Q: The target is a cysteine-rich small domain-containing protein, or possibly one domain of it: MAYFDWFLAHNIKHQEIVKKLTCKGDDKEEIIAYFAYEHMCNAEPQFCPLYESHEKCHTMDNLNCYLCACPYFRFNDLGLKEINGMCVKSECSIHSRKATWFIYENVMHLDCSQCTIPHKTGFIRKHFDLMWKNIMSHSPVKGEAIASILKDR

The starting binder is this nanobody: QVQLVESGGALVQPGGSLRLSCAASGFTVSTAPTRWYRQAPGKEREWVAAINGDDGRTTYEDSVKGRFTISRDDARNTVYLQMNSLKPEDTAVYYCAASPTRYGNILRILGLFDHWGQGTQVTVSS

Modelled complex:
Amino acid sequence: MAYFDWFLAHNIKHQEIVKKLTCKGDDKEEIIAYFAYEHMCNAEPQFCPLYESHEKCHTMDNLNCYLCACPYFRFNDLGLKEINGMCVKSECSIHSRKATWFIYENVMHLDCSQCTIPHKTGFIRKHFDLMWKNIMSHSPVKGEAIASILKDR
Amino acid sequence: QVQLVESGGALVQPGGSLRLSCAASGFTVSTAPTRWYRQAPGKEREWVAAINGDDGRTTYEDSVKGRFTISRDDARNTVYLQMNSLKPEDTAVYYCAASPTRYGNILRILGLFDHWGQGTQVTVSS
Repeated sequence: MAYFDWFLAHNIKHQEIVKKLTCKGDDKEEIIAYFAYEHMCNAEPQFCPLYESHEKCHTMDNLNCYLCACPYFRFNDLGLKEINGMCVKSECSIHSRKATWFIYENVMHLDCSQCTIPHKTGFIRKHFDLMWKNIMSHSPVKGEAIASILKDR
Repeated sequence: QVQLVESGGALVQPGGSLRLSCAASGFTVSTAPTRWYRQAPGKEREWVAAINGDDGRTTYEDSVKGRFTISRDDARNTVYLQMNSLKPEDTAVYYCAASPTRYGNILRILGLFDHWGQGTQVTVSS
């Protein structure tokens, strides 16, 4: 699955859950609480592929899954730039000290496994929007195609 | 060039024990999550156990909890599945799978780099 395919599919899954919760009358805090890992792992098993094996994407207490990835995450499946002859397909736009590189078959990918900030409820509250794609609006670089593609899905 | 080779599958009697090995090359088991799956004839492949690459935290499917133990040997770059109190319903081809990315990376959620071994047969029969 390419980054863009994941972005589209994840937005749909997130939107379906949030729509269900808003129709039930849940407020912002109730929606954020619903996305706690321990609850989501049981209630929404198809939301994240890691839920099947009871794995967490980050080693932390009180992991919240409302914001998968991060507003500073950048990707382009055709490449963002080149470093030392390698194609960079994803990066952190603020160059977090917790971000590293995963290099596979001469392609550089962002590895944020050591950065827990987007999964803390305080960060989620600050960046909160009912639509995950709005929080992630800068993540797809050269995003004109993304708006068109989301409309078709 | 990631390769995973399972071994240790055998015919055992009910109540017996068996240890499966998954030898890894092209990545380091201490930095990547590794999982065991199994597939019985005519059934879909199912998850059995997982070990986190970073902190070594383990998880198990409910039907094997307390009977199976996943572990790793970083010096040999190998993951193990110790299977105790084996039952006929544990009969399957056992596969190890790994993502060469660190635990929690979005790449692991994408599944782009998951690698599978060819499997080892475990048969539990009198």

Where do they meet?

A: The binder's CDR3 loop covers a largely aromatic surface that includes target Y3, W6, F73, F102, Y104 and H109, and reaches the backbone of target C57. CDR2 and framework residue W47 lie along target E52 to E55. Numbering is sequential along each chain, with no antibody scheme. All structures and outcomes here are computed predictions, plausible but untested by experiment.

Q: What does A50S do in the binder's CDR2?

A: It is predicted to be about neutral, so the starting design stays. Alanine rests against target E55, while serine only grazes target S53, and its hydroxyl finds no evident partner on the target.

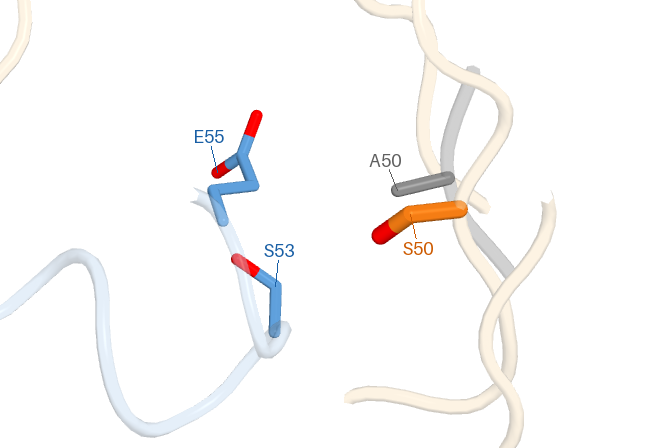
A50S beside target S53 and E55, with the old side chain gray, the new one orange and target residues blue. In every panel, a dashed line is a polar contact in that particular model; a bond that most other predictions lack is treated as absent in the text.

Q: And R35K, in CDR1?

A: Again the prediction hardly changes, and the mutation is not kept. Arginine only brushes target E55, whereas lysine forms a salt bridge with it and meets target S53. Binder Y37 gains a hydrogen bond to target E52, but binder A50 and Y103 lose packing, which may offset the additions.

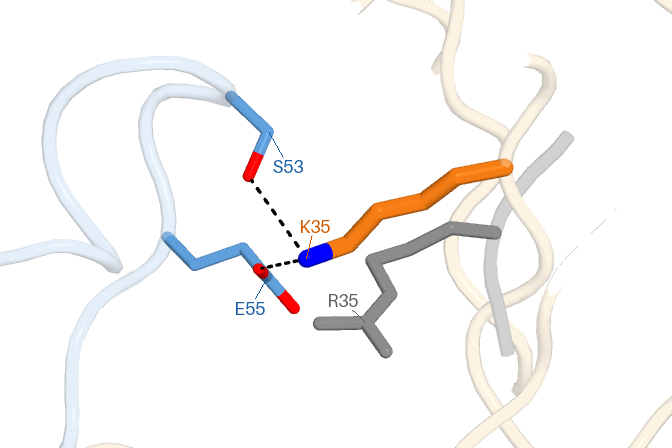
R35K with target S53 and E55.

Q: What happens with Y103H, in CDR3?

A: It brings a predicted gain and becomes the best design so far. Tyrosine lies against target C57 and H58. Histidine keeps C57, trades H58 for E55 and hydrogen-bonds to the backbone of target K56. The smaller ring may fit this loop more easily. Binder P100 also comes against target Y104.

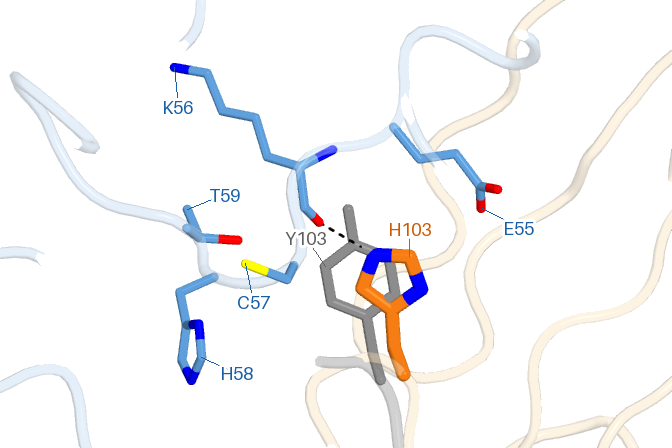
Y103H along target E55, K56, C57, H58 and T59.

Q: What about adding F113Y, later in CDR3?

A: The predicted gain is large, so the best design so far is now Y103H+F113Y. Both rings sit against target F102, Y104 and H109, but tyrosine also hydrogen-bonds to H109. Adding a polar link without giving up aromatic packing probably explains the benefit. Binder V2 picks up target Y104 as well.

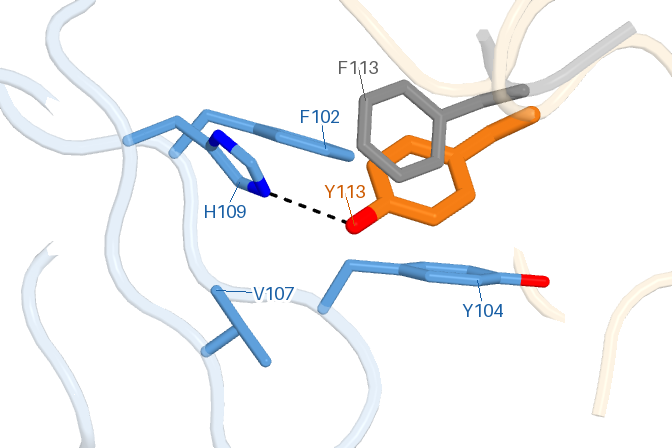
F113Y among target F102, Y104, V107 and H109.

Q: How does N105L fare, in the middle of CDR3?

A: This mutant shows a large predicted loss. Asparagine lies against target D111, while leucine meets target W6 instead and the binder shifts. Hydrogen bonds that the best design so far makes, from binder D55 to target T59 and from binder R57 to the backbone of target H54, disappear. A greasy side chain may draw the loop away from its polar neighbor.

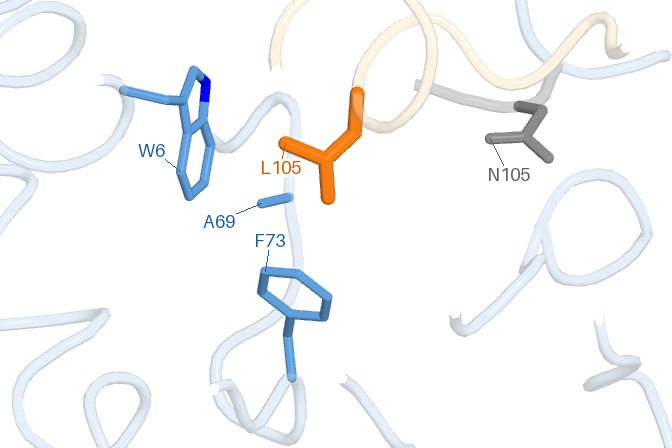
N105L near target W6, A69 and F73, with the old binder laid onto the new pose.

Q: And T59R, in the binder's CDR2?

A: That is a predicted loss. Arginine, like threonine, hydrogen-bonds to the backbone of target S53 and touches target H54, so the local contacts do not explain it. Nearby binder A50 and D55 lose their contacts, perhaps disturbed by the longer side chain.

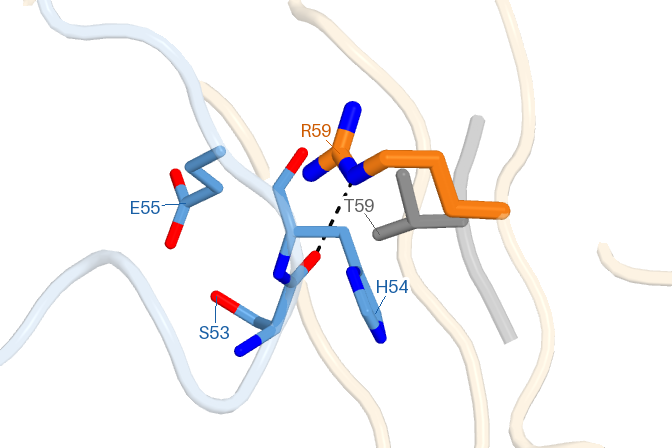
Binder T59R beside target S53, H54 and E55.

Q: What does Y113L do in CDR3?

A: A large loss is predicted. Leucine still reaches target F102 and Y104, but gives up both the packing and the hydrogen bond with target H109. Hydrophobicity alone seems insufficient here, since spanning this patch appears to take a ring.

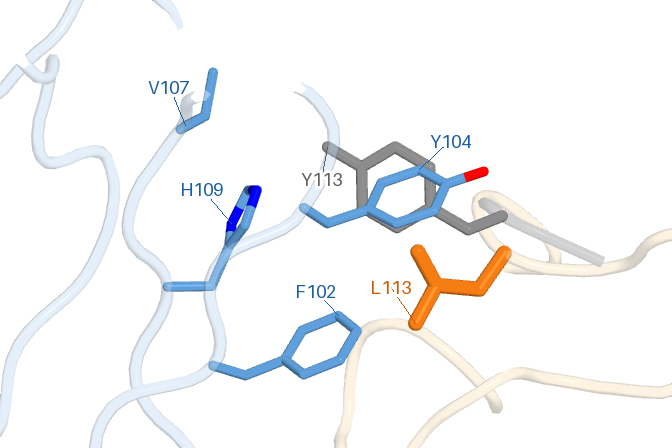
Y113L with target F102, Y104, V107 and H109.

Q: How about L107F, in the same loop?

A: It comes out as a large predicted loss. Leucine fits among target Y3, F102 and H109, whereas phenylalanine keeps the latter two and loses Y3. Binder P100 also parts from target Y104. Although the surroundings are aromatic, a rigid ring may suit this space less well than a branched chain.

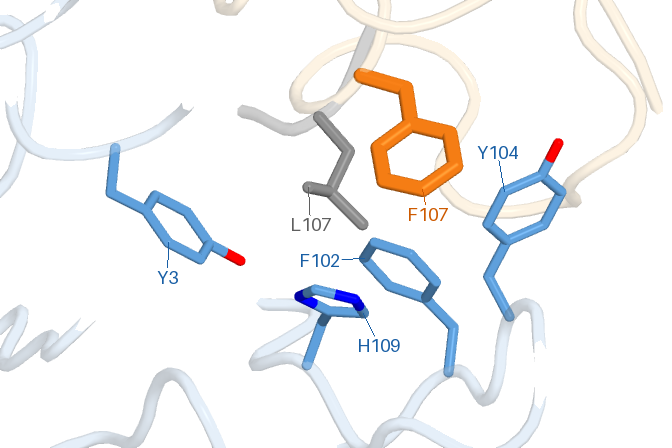
L107F among target Y3, F102, Y104 and H109.

Q: And next door, I106W?

A: The prediction is a large loss here too. Isoleucine touches target W6 and F73, and tryptophan keeps both while adding target A69. Over in CDR2, however, binder A50 and D55 let go of target E55 and T59. Making room for the bulky ring may cost fit elsewhere.

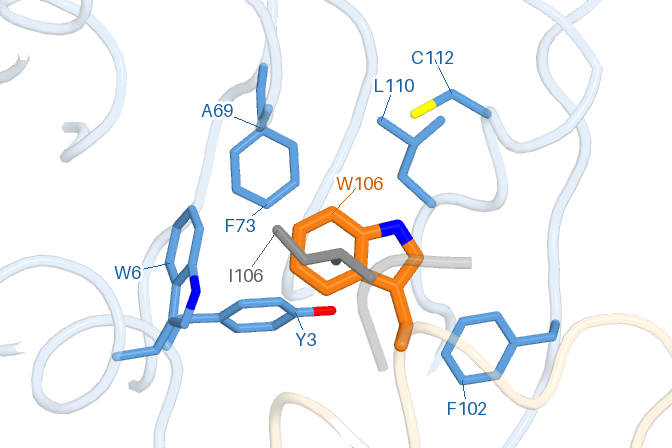
I106W with target Y3, W6, A69, F73 and neighboring residues.

Q: What comes of Y113R?

A: It produces a large predicted loss. Tyrosine's packing on target F102, Y104 and H109 vanishes along with its hydrogen bond, arginine finds no lasting partner, and the binder shifts. A flexible, charged chain is apparently a poor substitute for a ring on this patch.

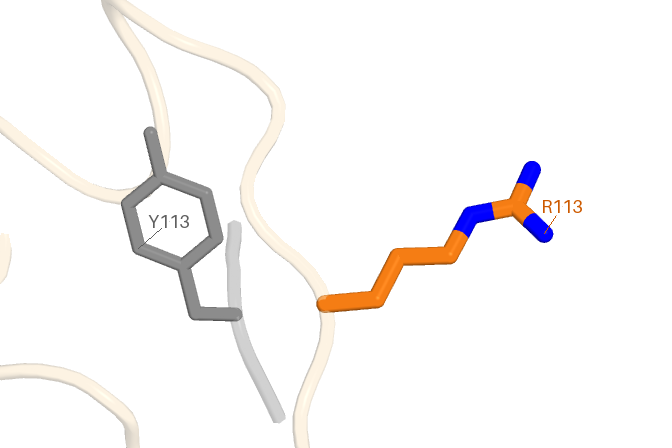
Y113R with the old binder laid onto the new pose and no target residue close enough to draw.

Q: What about I109N, also in CDR3?

A: A loss is predicted, leaving Y103H+F113Y as the best design so far. Isoleucine covers target C48, P49 and L50. Asparagine keeps P49 and touches target W6, but leaves the other two. Its polar amide probably matches this nonpolar stretch less well.

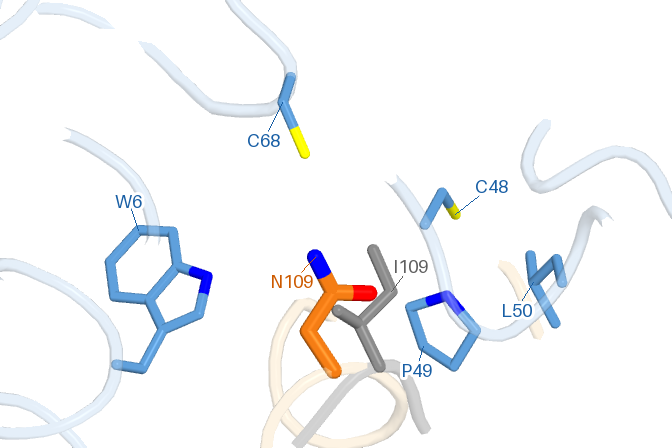
I109N near target W6, C48, P49, L50 and C68.

Q: How does H103I turn out?

A: It gives a predicted gain and is carried forward with F113Y. In the design it replaces, histidine's only remaining contact is target C57, while isoleucine touches both E55 and C57. Binder G104 and N105 gain backbone hydrogen bonds to target S113, and binder I106 regains target Y3. A compact side chain may let the neighboring backbone settle, which would also fit histidine's advantage over tyrosine.

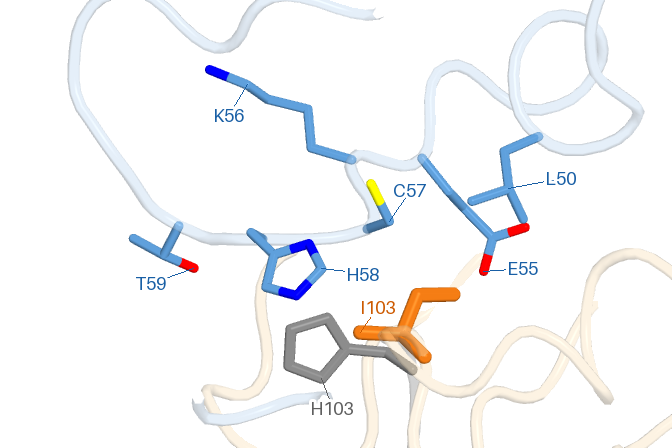
H103I beside target L50 and the stretch from E55 to T59.

Q: And L110E, further along CDR3?

A: The result is a large predicted loss. Leucine nestles against target M1, A2, Y3 and W6, while glutamate retains only M1 and W6. Placing a charge on this mostly hydrophobic surface without a salt bridge is probably costly.

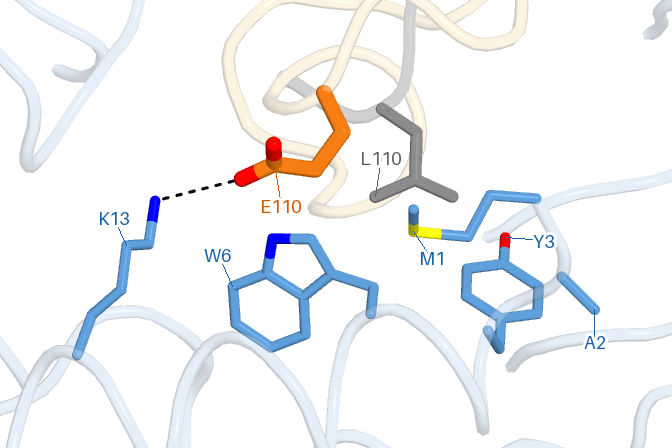
Binder L110E with target M1, A2, Y3, W6 and K13.

Q: What does R57Y do in CDR2?

A: This mutant takes a large predicted loss. Arginine hydrogen-bonds to the backbone of target H54 and runs alongside target K56, whereas tyrosine merely leans on H54. No other contacts change, which suggests that arginine's reach and hydrogen bond matter in themselves.

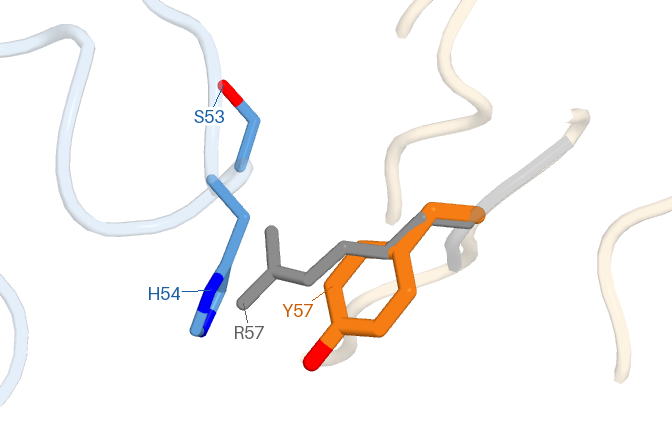
R57Y near target S53 and H54, with the old binder laid onto the new pose.

Q: What happens with G104H, in CDR3?

A: It leads to a large predicted loss. Glycine makes backbone hydrogen bonds with target C57 and S113. Histidine loses both and lies against target F73 and C112 instead. Having no side chain probably lets glycine bring the backbone close enough to bond.

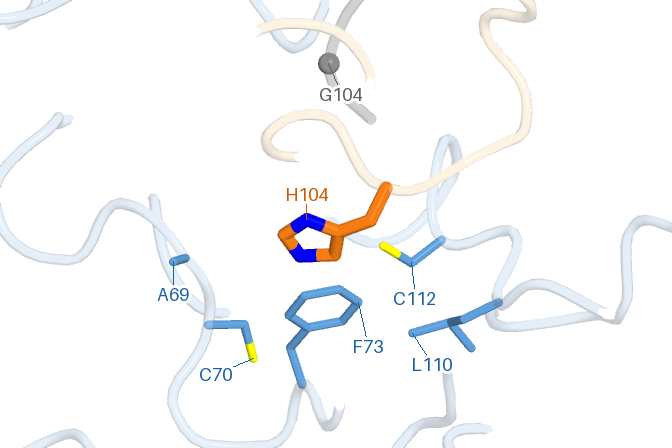
G104H among target A69, C70, F73, L110 and C112.

Q: And I106Q?

A: A large loss is predicted for it. Isoleucine contacts target Y3, W6 and F73. Glutamine keeps F73 but leaves Y3 and W6 for target L110, C112 and a hydrogen bond to the backbone of target A69. The binder shifts, and its W47 loses target S53 and H54. Taken with I106W, this suggests that the position needs both moderate size and nonpolar character.

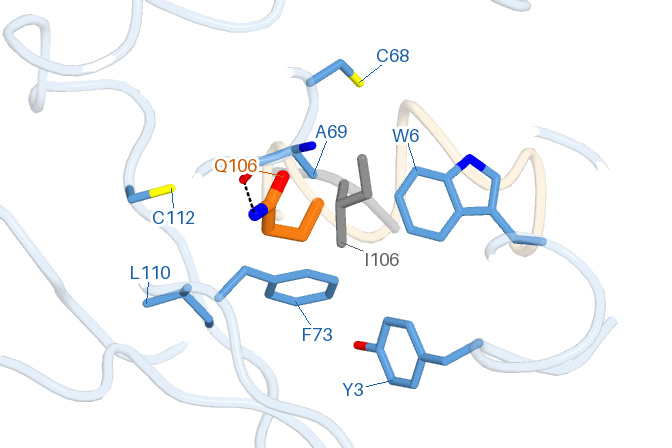
I106Q with target Y3, W6, C68, A69, F73, L110 and C112.

Q: Which design is best overall?

A: Y103I+F113Y, a large predicted gain over the start, with a confidently modelled interface. Its sequence is: QVQLVESGGALVQPGGSLRLSCAASGFTVSTAPTRWYRQAPGKEREWVAAINGDDGRTTYEDSVKGRFTISRDDARNTVYLQMNSLKPEDTAVYYCAASPTRIGNILRILGLYDHWGQGTQVTVSS

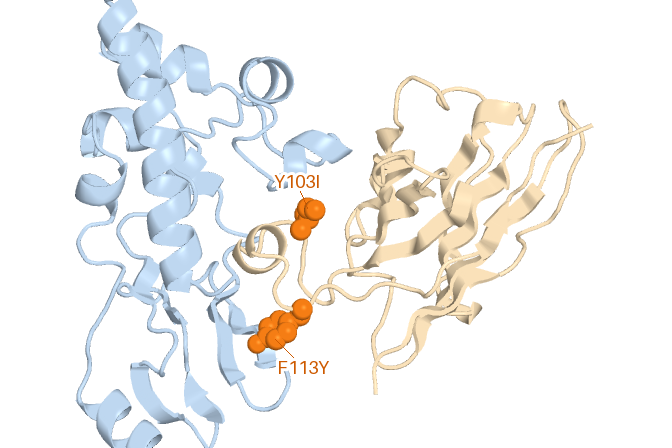
The final complex, with the target pale blue, the binder pale orange and the Y103I+F113Y side chains as orange spheres.

Q: So what does this target want from a binder?

A: The predictions favor a CDR3 that lays medium-sized aliphatic side chains on the target's nonpolar surface. Binder I106 meets target Y3, W6 and F73, binder L107 meets target Y3, F102 and H109, binder I109 covers target C48 to L50, and binder L110 covers the target's N-terminus. At binder position 113 they favor tyrosine, which spans target F102, Y104 and H109 and hydrogen-bonds to the last.

Around that core, they favor a compact isoleucine at binder 103, glycine at 104 and asparagine at 105, a stretch that makes backbone hydrogen bonds with target C57 and S113. In CDR2, they favor keeping binder R57 and T59, which bond to the backbone of target H54 and S53.

They disfavor larger rings at binder 106 and 107, polar or charged replacements at 106, 109 and 110, and removing the ring at 113. Added bulk at 59 or 104, leucine at 105 and tyrosine at 57 also fare poorly. New contacts appear to help most when the existing packing and hydrogen bonds survive.